Fitting a nanobody to the helical face of an SCP2 domain

Covering an oily patch is harder when charges sit right beside it. A binder gains by shielding leucines and aromatic rings from water, but pays for any polar group it buries without a partner. That is the problem posed by this largely helical site on an SCP2 domain-containing protein from Evansella, and the binder here is a nanobody of 118 residues. All the structures and binding changes that follow come from computation, with nothing measured at the bench.

The target sequence: MHELLLASVNRIRKSIHMNELVDKAFINVCFICDEEQWIVRFNGQNIDIESVKDTVGDVIIEGDIESLRLLLQGEDFLISMKKRGELGVSGQLKDLLLLESLLYLSKNFR

The starting nanobody: EVQLVESGGRLVRTGGSLRLSCAASGSISSIFAMGWFRQAPGKEREVVALINILAGITWHADFVKGRFTISRDNAKNTVYLQMNSLKPEDTAVYYCAAYTVEYHREYWGQGTQVTVSS

A model of the two together, with the target as the first chain:
Amino acid sequence: MHELLLASVNRIRKSIHMNELVDKAFINVCFICDEEQWIVRFNGQNIDIESVKDTVGDVIIEGDIESLRLLLQGEDFLISMKKRGELGVSGQLKDLLLLESLLYLSKNFR
Amino acid sequence: EVQLVESGGRLVRTGGSLRLSCAASGSISSIFAMGWFRQAPGKEREVVALINILAGITWHADFVKGRFTISRDNAKNTVYLQMNSLKPEDTAVYYCAAYTVEYHREYWGQGTQVTVSS
């Protein structure tokens, strides 16, 4: 899971220079897959990835690695995947919408 | 600040159609998503449809899929909800919401009443 998160964050960082959205994003997202828990901290100009033991964050996303890969690569949409039961998702709608936009912008068109 | 004004709610018969409008004004340049919600008497407010402007995607709740369509007029900063095949259970106050990057806020309109009679 760490490599998948790192790849997604690096794509977002590549978009940061061209997008005001990332500069204003302040959300903590916890990803849970099997026994692994990782937090991705969007702090405007800085994005951190950390392995954690406690489930904390503004948004909490739980799923198998296949579902998380689709989300993190921008190949499916967070709110749609939540509704289909493919991901366990908690968080305020404003945060989910922002995260969905960030993941879309991380999609590499090259 | 963002101000949202809904319009278009009225009384219609079962099977009828209606289009709701939501005009955004004020500090609108940071709006990245908008949506329609509804609240029937004695029920919780529920999401009907969303448009993520930056991602260029829309989402519709299952209970309205195929009947309602959210759309946006970029030139007018207006979102619409086209409502077809209306049922009595669609009777509610419909609210517009907007989501901004600046201060990461959620703004609401005052609502517009839709009443569907048999």
């Amino acid at each position: 899971m760490h490599e998948l998160l790192l790849a997604s964050v690096n794509r977002i960082r590549k978009s940061i220079h061209m997008n005001e959205l990332v500069d204003k994003a302040f959300i903590n997202v916890c990803f849970i897959c099997d026994e692994e828990q990782w937090i991705v901290r969007f702090n405007g100009q800085n994005i951190d990835i950390e392995s954690v033991k406690d489930t904390v964050g503004d948004v909490i996303i739980e799923g198998d690695i296949e579902s998380l890969r689709l989300l993190l690569q921008g190949e499916d949409f967070l709110i749609s995947m939540k509704k289909r039961g493919e991901l366990g998702v908690s968080g305020q709608l404003k945060d989910l919408l922002l995260l969905e936009s960030l993941l879309y912008l991380s999609k590499n068109f090259r | 600040e963002v101000q949202l004004v809904e319009s278009g709610g009225r009384l219609v018969r079962t099977g009828g159609s209606l289009r709701l409008s939501c005009a955004a004004s004020g500090s609108i340049s940071s709006i990245f998503a908008m949506g329609w919600f509804r609240q029937a008497p004695g029920k919780e407010r529920e999401v009907v449809a969303l448009i993520n402007i930056l991602a260029g995607i829309t989402w519709h709740a299952d209970f309205v899929k195929g009947r309602f369509t959210i759309s946006r007029d970029n030139a007018k900063n207006t979102v619409y909800l086209q409502m077809n095949s209306l049922k009595p259970e669609d009777t509610a106050v419909y609210y517009c919401a907007a989501y901004t990057v600046e201060y990461h806020r959620e703004y609401w309109g005052q609502g517009t009443q839709v009443t569907v009679s048999s």

Residues are numbered sequentially along each chain, without an antibody numbering scheme. Each step mutates the parent sequence, meaning the best nanobody so far, either in its binding loops (CDR1, CDR2 and CDR3) or in the supporting framework.

Step 1 is I57V/Y99F. In CDR2, I57 rests against the target's F77 and E100, while Y99 in CDR3 lies on the target's K94 and L97. For binding, the pair is predicted to be very harmful. The variant has no reliable placement on the target. Each mutation removes very little, a methyl group or a hydroxyl, but their effects cannot be separated here.

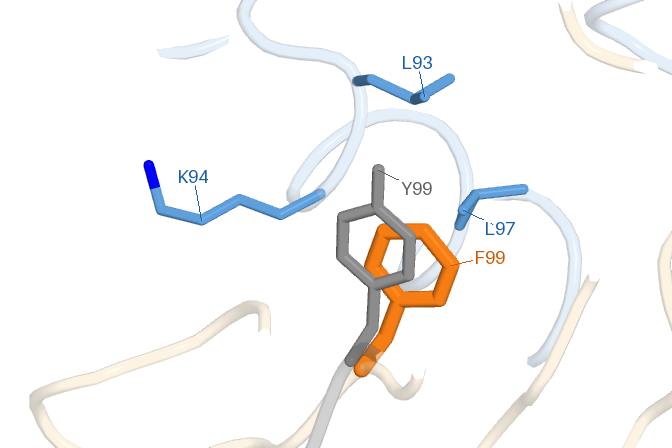
Y99F is shown with the old side chain in gray, the new one in orange and target residues L93, K94 and L97 in blue. Throughout, dashed lines are the polar contacts of just the one model drawn; the description keeps to bonds found in a majority of the models.

Step 2 is N52L/H104N. The binder's N52 hydrogen-bonds to the target's E100, S101 and L97 backbone, and H104 in CDR3 touches target K94 and L98 while bonding to D95. With these mutations present, the binder's hold is expected to stay about the same, so the parent stands. N104 keeps the histidine's partners, and L52 simply leans on target E100. A new hydrogen bond from binder W59 to target S80 may help offset those lost.

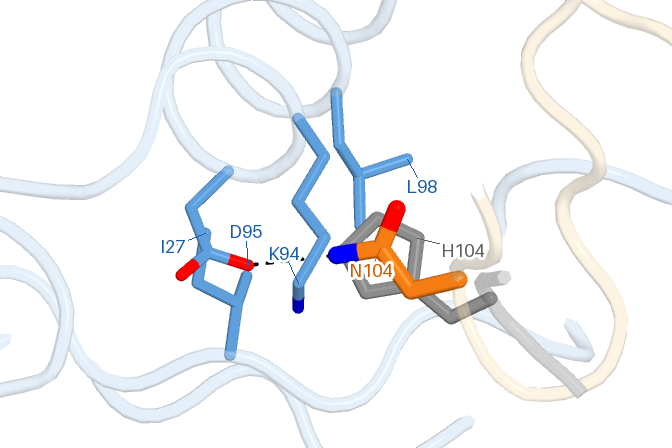
H104N sits among target residues I27, K94, D95 and L98.

Step 3 tries A55R/E102N. A55 in CDR2 sits against the target's Y104, and E102 in CDR3 only grazes the target's K24. The computed verdict is a badly impaired binder, with no dependable bound arrangement. Arginine may be too bulky for the alanine's place, though losing a negative charge near target K24 could also matter.

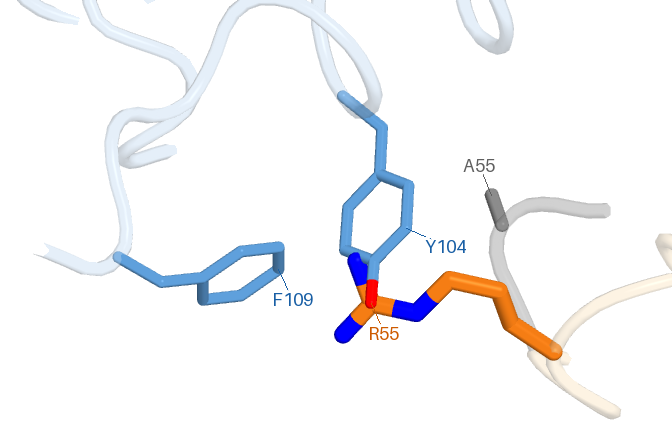
A55R is laid onto the parent's pose beside target Y104 and F109.

Step 4 makes L54G/I57V in CDR2, where L54 touches the target's L21 and I57 its F77 and E100. By the model's reckoning, this is a weaker binder than the parent. G54 has no lasting contact, and V57 meets target F77 and Y104. Trimming the side chains probably costs buried surface, and glycine may loosen the loop. A new salt bridge from binder E102 to target K24 evidently does not compensate.

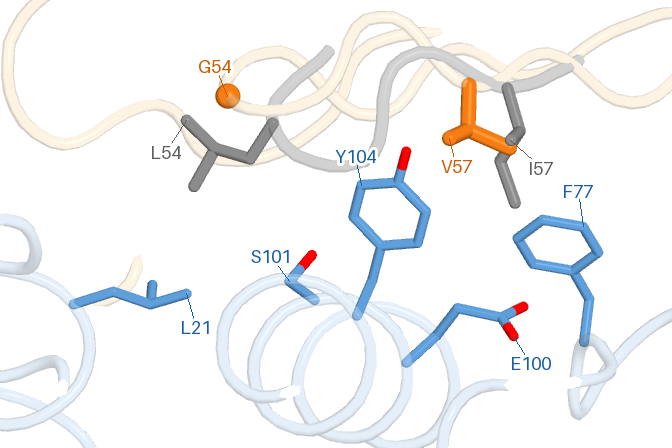
L54G and I57V appear with target L21, F77, E100, S101 and Y104.

Step 5 is N52S/A55L, changing the asparagine that bonds to target L97, E100 and S101 and the alanine beside target Y104. Predicted affinity falls sharply relative to the parent, and no convincing complex emerges. Serine may be too short for the same bonds, or leucine too large for its spot.

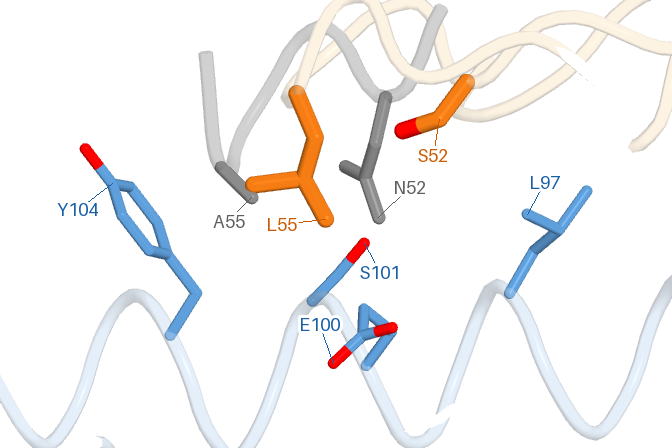
N52S and A55L are shown with target L97, E100, S101 and Y104.

Step 6 combines N52L/I57R, replacing that same hydrogen-bonding asparagine and the isoleucine on target F77 and E100. Benchmarked against the parent, the variant ranks higher for predicted binding and becomes the new parent sequence. L52 rests on target E100, R57 lies against target F77 and Y104, and binder W59 also reaches F77. Arginine's long chain and flat, charged tip suit aromatic neighbors, and nearby target acids may welcome it, although no salt bridge appears.

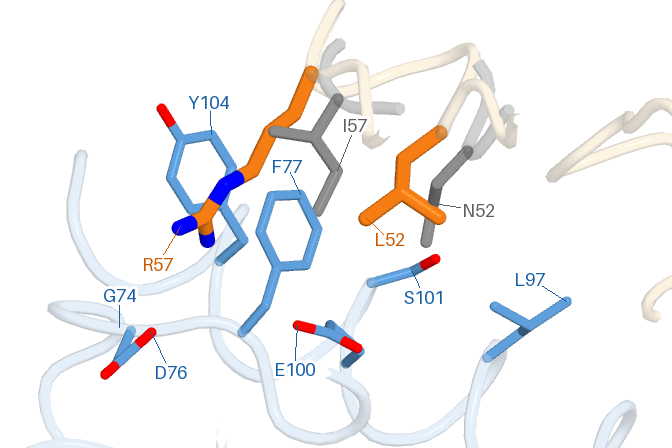
N52L and I57R are shown with target residues including D76, F77, L97, E100 and Y104.

Step 7, R57I, restores isoleucine in place of the arginine on target F77 and Y104, leaving binder L52 as it is. The reversal is predicted to harm binding, so arginine stays. Isoleucine touches the same rings, and the contacts alone do not explain the loss. The comparison does isolate a contribution from R57, perhaps through its charge or reach.

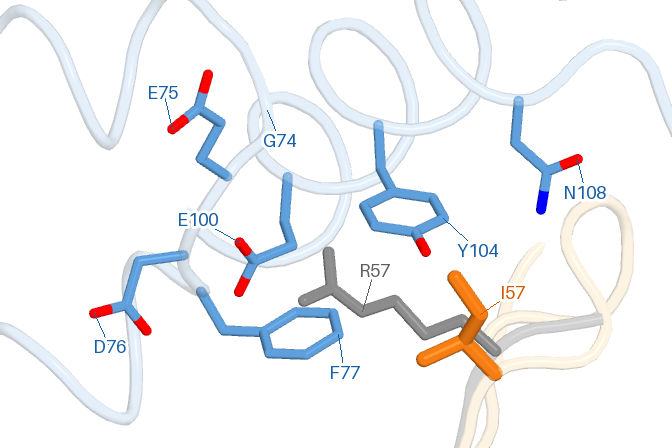
R57I is shown near target E75, D76, F77, E100 and Y104.

Step 8 is F32L/Y99V. F32 in CDR1 nestles among the target's L21, L97 and L98, and binder Y99 covers target K94 and L97. With both mutations in place, the binder's hold is expected to loosen greatly. No trustworthy pose results, plausibly because two smaller side chains cannot fill the space the rings occupy around target L97.

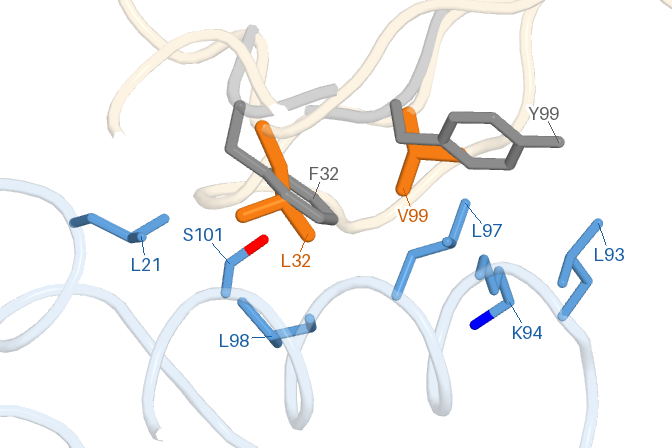
F32L and Y99V are overlaid on the parent's pose near target L21, K94, L97 and L98.

Step 9 makes Y99R alone, replacing the ring that lies on target K94 and L97. The model's verdict is a severely impaired binder, whose position on the target is uncertain. A likely difficulty is that arginine brings positive charge next to a lysine and an oily leucine.

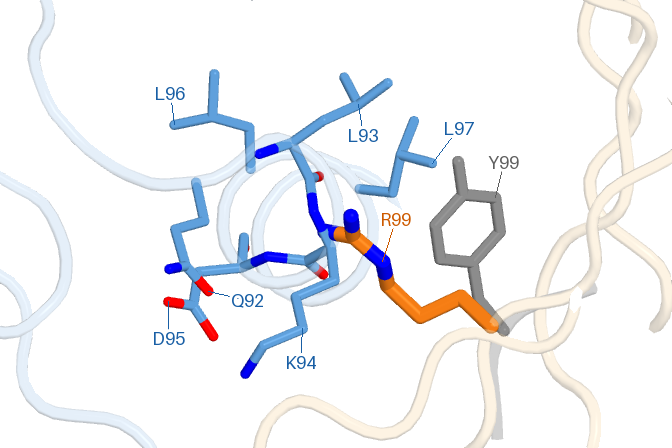
Y99R is laid onto the parent's pose along target residues Q92 through L97.

Step 10 is R57V, at the arginine contacting target F77 and Y104. As the model reckons it, this binder is far weaker than the parent. Valine still touches those rings, binder W59 loses target F77, and binder D62 gains a salt bridge to target K83. These shifts hardly explain so large a drop, but a short, branched side chain again seems a poor substitute for arginine.

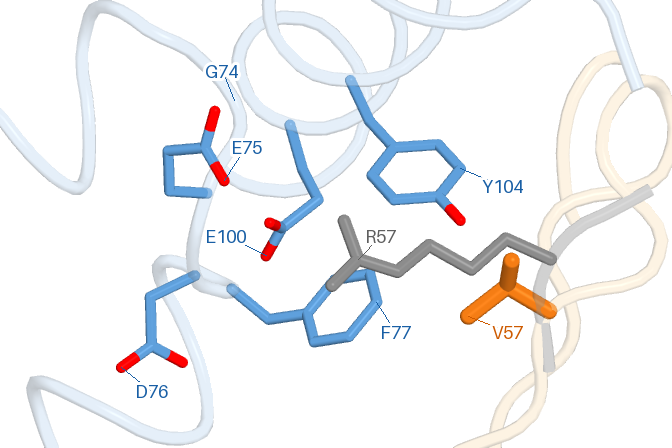
R57V appears with target E75, D76, F77, E100 and Y104.

Step 11 tries F32R/Y99M, replacing the ring among target L21, L97 and L98 and the ring on target K94 and L97. Computed affinity drops steeply from the parent's, with no pose firm enough to read. Burying arginine among leucines would be costly, though the methionine may share the blame.

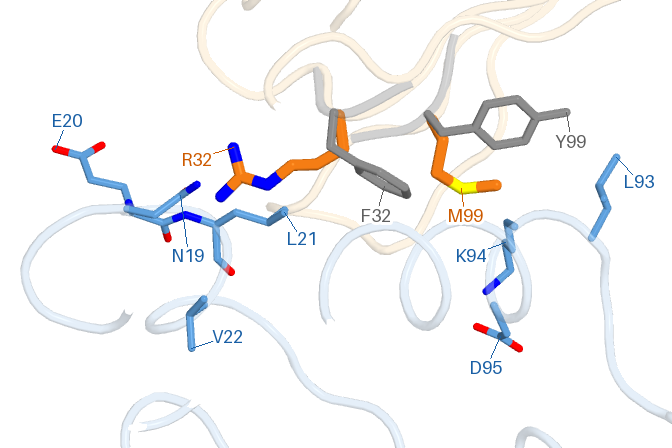
F32R and Y99M are overlaid on the parent's pose near target residues including L21, V22, L93 and K94.

Step 12 tests Y99V by itself, at the tyrosine covering target K94 and L97. Set against the parent, it ranks lower for predicted binding. Valine keeps K94 but loses L97, as does binder L50, while binder E106 gains a hydrogen bond to the target's K94 backbone. Poorer cover of L97 is a plausible cause. The loss is milder than in step 8, suggesting that F32L does its own damage there.

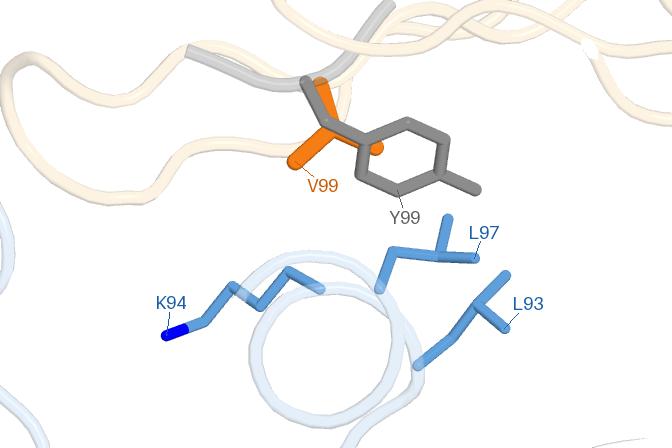
Y99V is shown beside target L93, K94 and L97.

Step 13 is T58A, at a CDR2 threonine that just brushes the target's F77. For binding, the mutation is predicted to make little difference, and it is not carried forward. Alanine's contact is equally marginal, so this side chain probably contributes little to the interface.

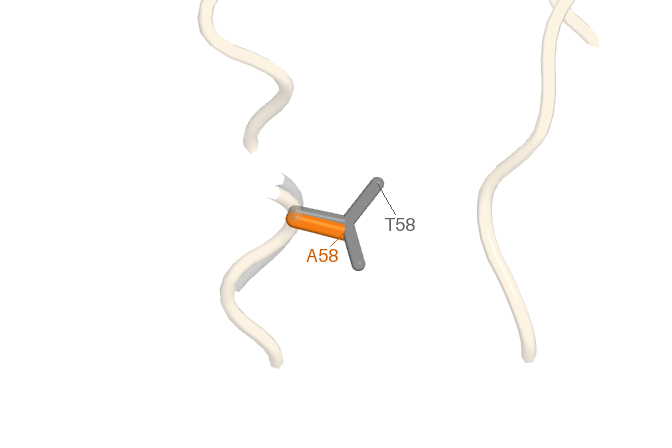
T58A is shown with no target residue near enough to draw.

Step 14 makes F32H, at the phenylalanine among target L21, L97 and L98. With histidine present, the binder's hold is expected to tighten, and this variant becomes the parent sequence. H32 keeps those leucines and adds a hydrogen bond to target S101. Binder A33 also gains target L97, and binder V101 gains target A25 and L98. The likely advantage is a ring that covers oily surface while offering a partner to a polar group.

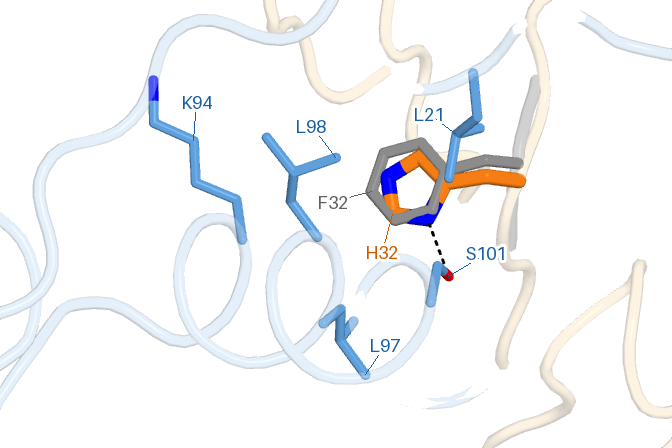
F32H sits among target L21, K94, L97, L98 and S101.

Step 15 is R57D/H104E. In the current parent, R57 touches target F77, while H104 lies against target K94, D95 and L98 and hydrogen-bonds to D95 and the K94 backbone. The predicted verdict is a greatly impaired binder with no settled pose. Repulsion is a reasonable guess, since each new acid would sit near acidic target residues, but neither mutation is tested alone.

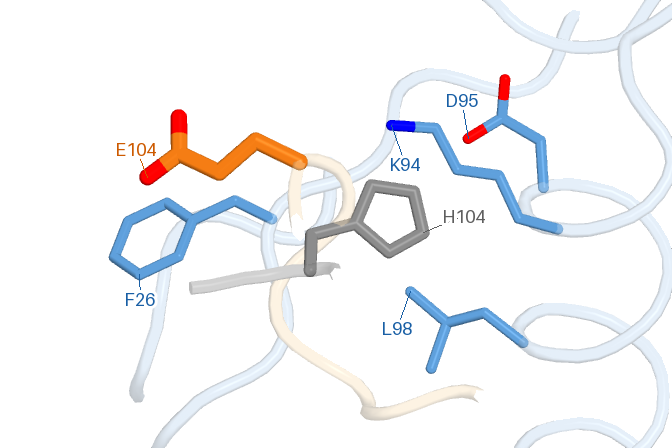
H104E is laid onto the parent's pose with target F26, K94, D95 and L98.

Step 16 pairs R57H/Y99F, changing the arginine on target F77 and the tyrosine on target K94 and L97. The model reckons this a much weaker binder than the parent. Yet H57 touches target F77 and hydrogen-bonds to Y104, and F99 adds target L93 to the tyrosine's partners. The contacts do not account for the result, which may reflect the missing charge or the missing hydroxyl.

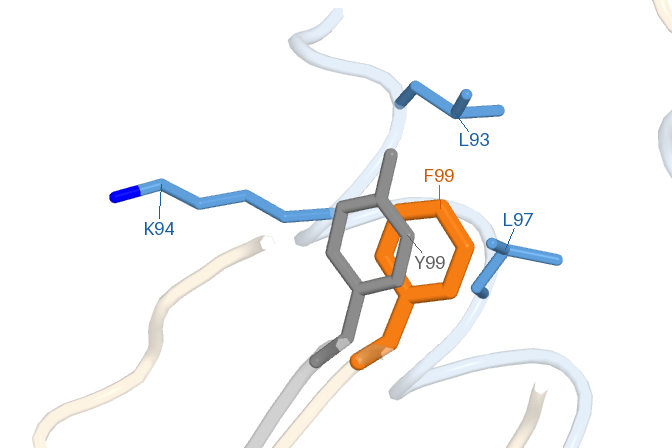
Y99F appears next to target L93, K94 and L97.

Step 17 is S29K/L50I. S29 in CDR1 has no consistent contact with the target, and framework residue L50 touches the target's L97. Predicted affinity roughly matches that of the parent, which is retained. K29 finds no regular partner, and I50 keeps the contact with L97, suggesting that either aliphatic side chain can serve there.

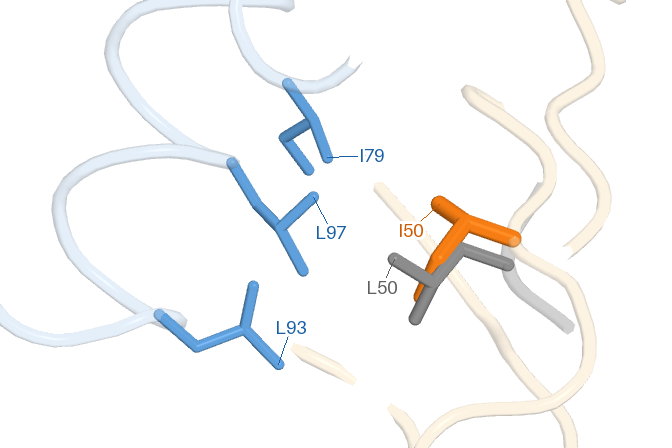
L50I is shown with target I79, L93 and L97.

Step 18 tries W59Y/Y99V. W59 in CDR2 rests on the target's I79, and Y99 on its K94 and L97. Compared with the parent, the variant ranks lower for modelled binding. Y59 reaches target F77, I79 and S80, but V99 again loses target L97. Since Y99V is unfavorable alone in step 12, it may explain this loss without any help from W59Y.

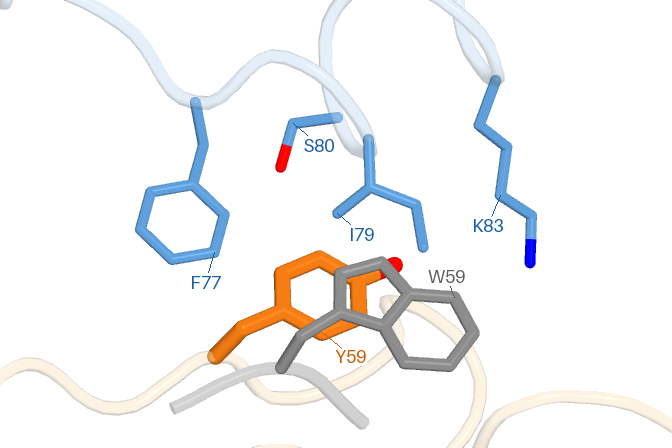
W59Y sits near target F77, I79, S80 and K83.

Step 19 is H32Y/A55S. Binder H32 lies among target L21, L97 and L98 and bonds to S101, while binder A55 touches target Y104. For binding, the pair is predicted to be beneficial, and both mutations are kept. Y32 retains the leucines and hydrogen-bonds to the target's K94 backbone in place of S101. S55 stays on target Y104, and binder L52 gains target L97. A larger ring with a polar tip may fit better, though the serine could also contribute.

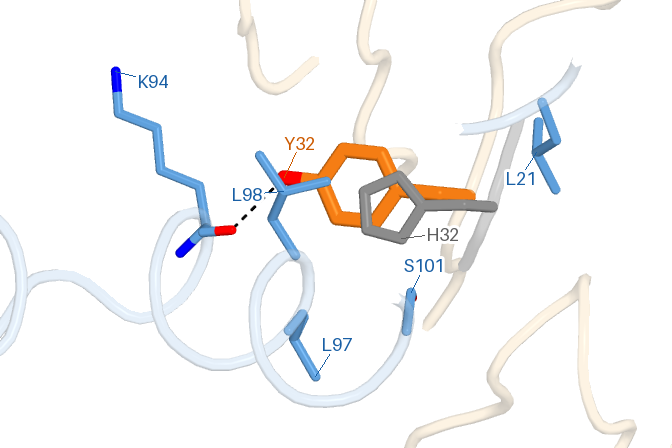
H32Y is shown among target L21, K94, L97, L98 and S101.

The best design overall is therefore F32Y/N52L/A55S/I57R, which is predicted to bind far better than the starting nanobody.

Its sequence: EVQLVESGGRLVRTGGSLRLSCAASGSISSIYAMGWFRQAPGKEREVVALILILSGRTWHADFVKGRFTISRDNAKNTVYLQMNSLKPEDTAVYYCAAYTVEYHREYWGQGTQVTVSS

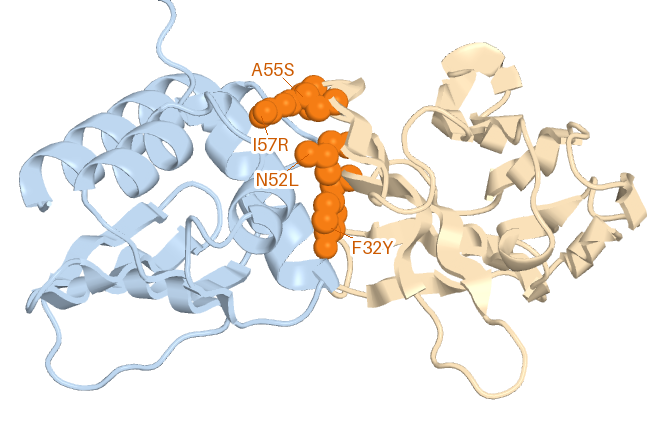
The whole final complex shows the target in pale blue and the binder in pale orange, with side chains that differ from the start as orange spheres.

What the predictions favor on this target is aromatic cover for the helical patch at K94, L97 and L98, supplied by binder positions 32 and 99. Position 32 does best with a ring that can also hydrogen-bond, either histidine or, alongside S55, tyrosine. Position 99 favors tyrosine, as every variant replacing it fares worse. Next to them, binder H104 bonds to target D95, a role that neutral asparagine also appears able to fill.

CDR2 carries the other side of the interface, around the target's F77, E100 and Y104. Here the predictions prefer arginine at binder position 57 over isoleucine or valine, accept leucine at 52, and suit a small residue at 55, with L54 and W59 adding hydrophobic contact. Positions 29 and 58 look tolerant, as does 50 for a conservative swap.

The clearest things to avoid are valine or arginine at binder position 99 and short aliphatic side chains at 57. Paired mutations also caution, less certainly, against losing the ring at 32, glycine at 54, bulk at 55 and acids at 57 or 104. Overall, the favored designs keep the target's leucines covered and place polar groups where the target can answer them.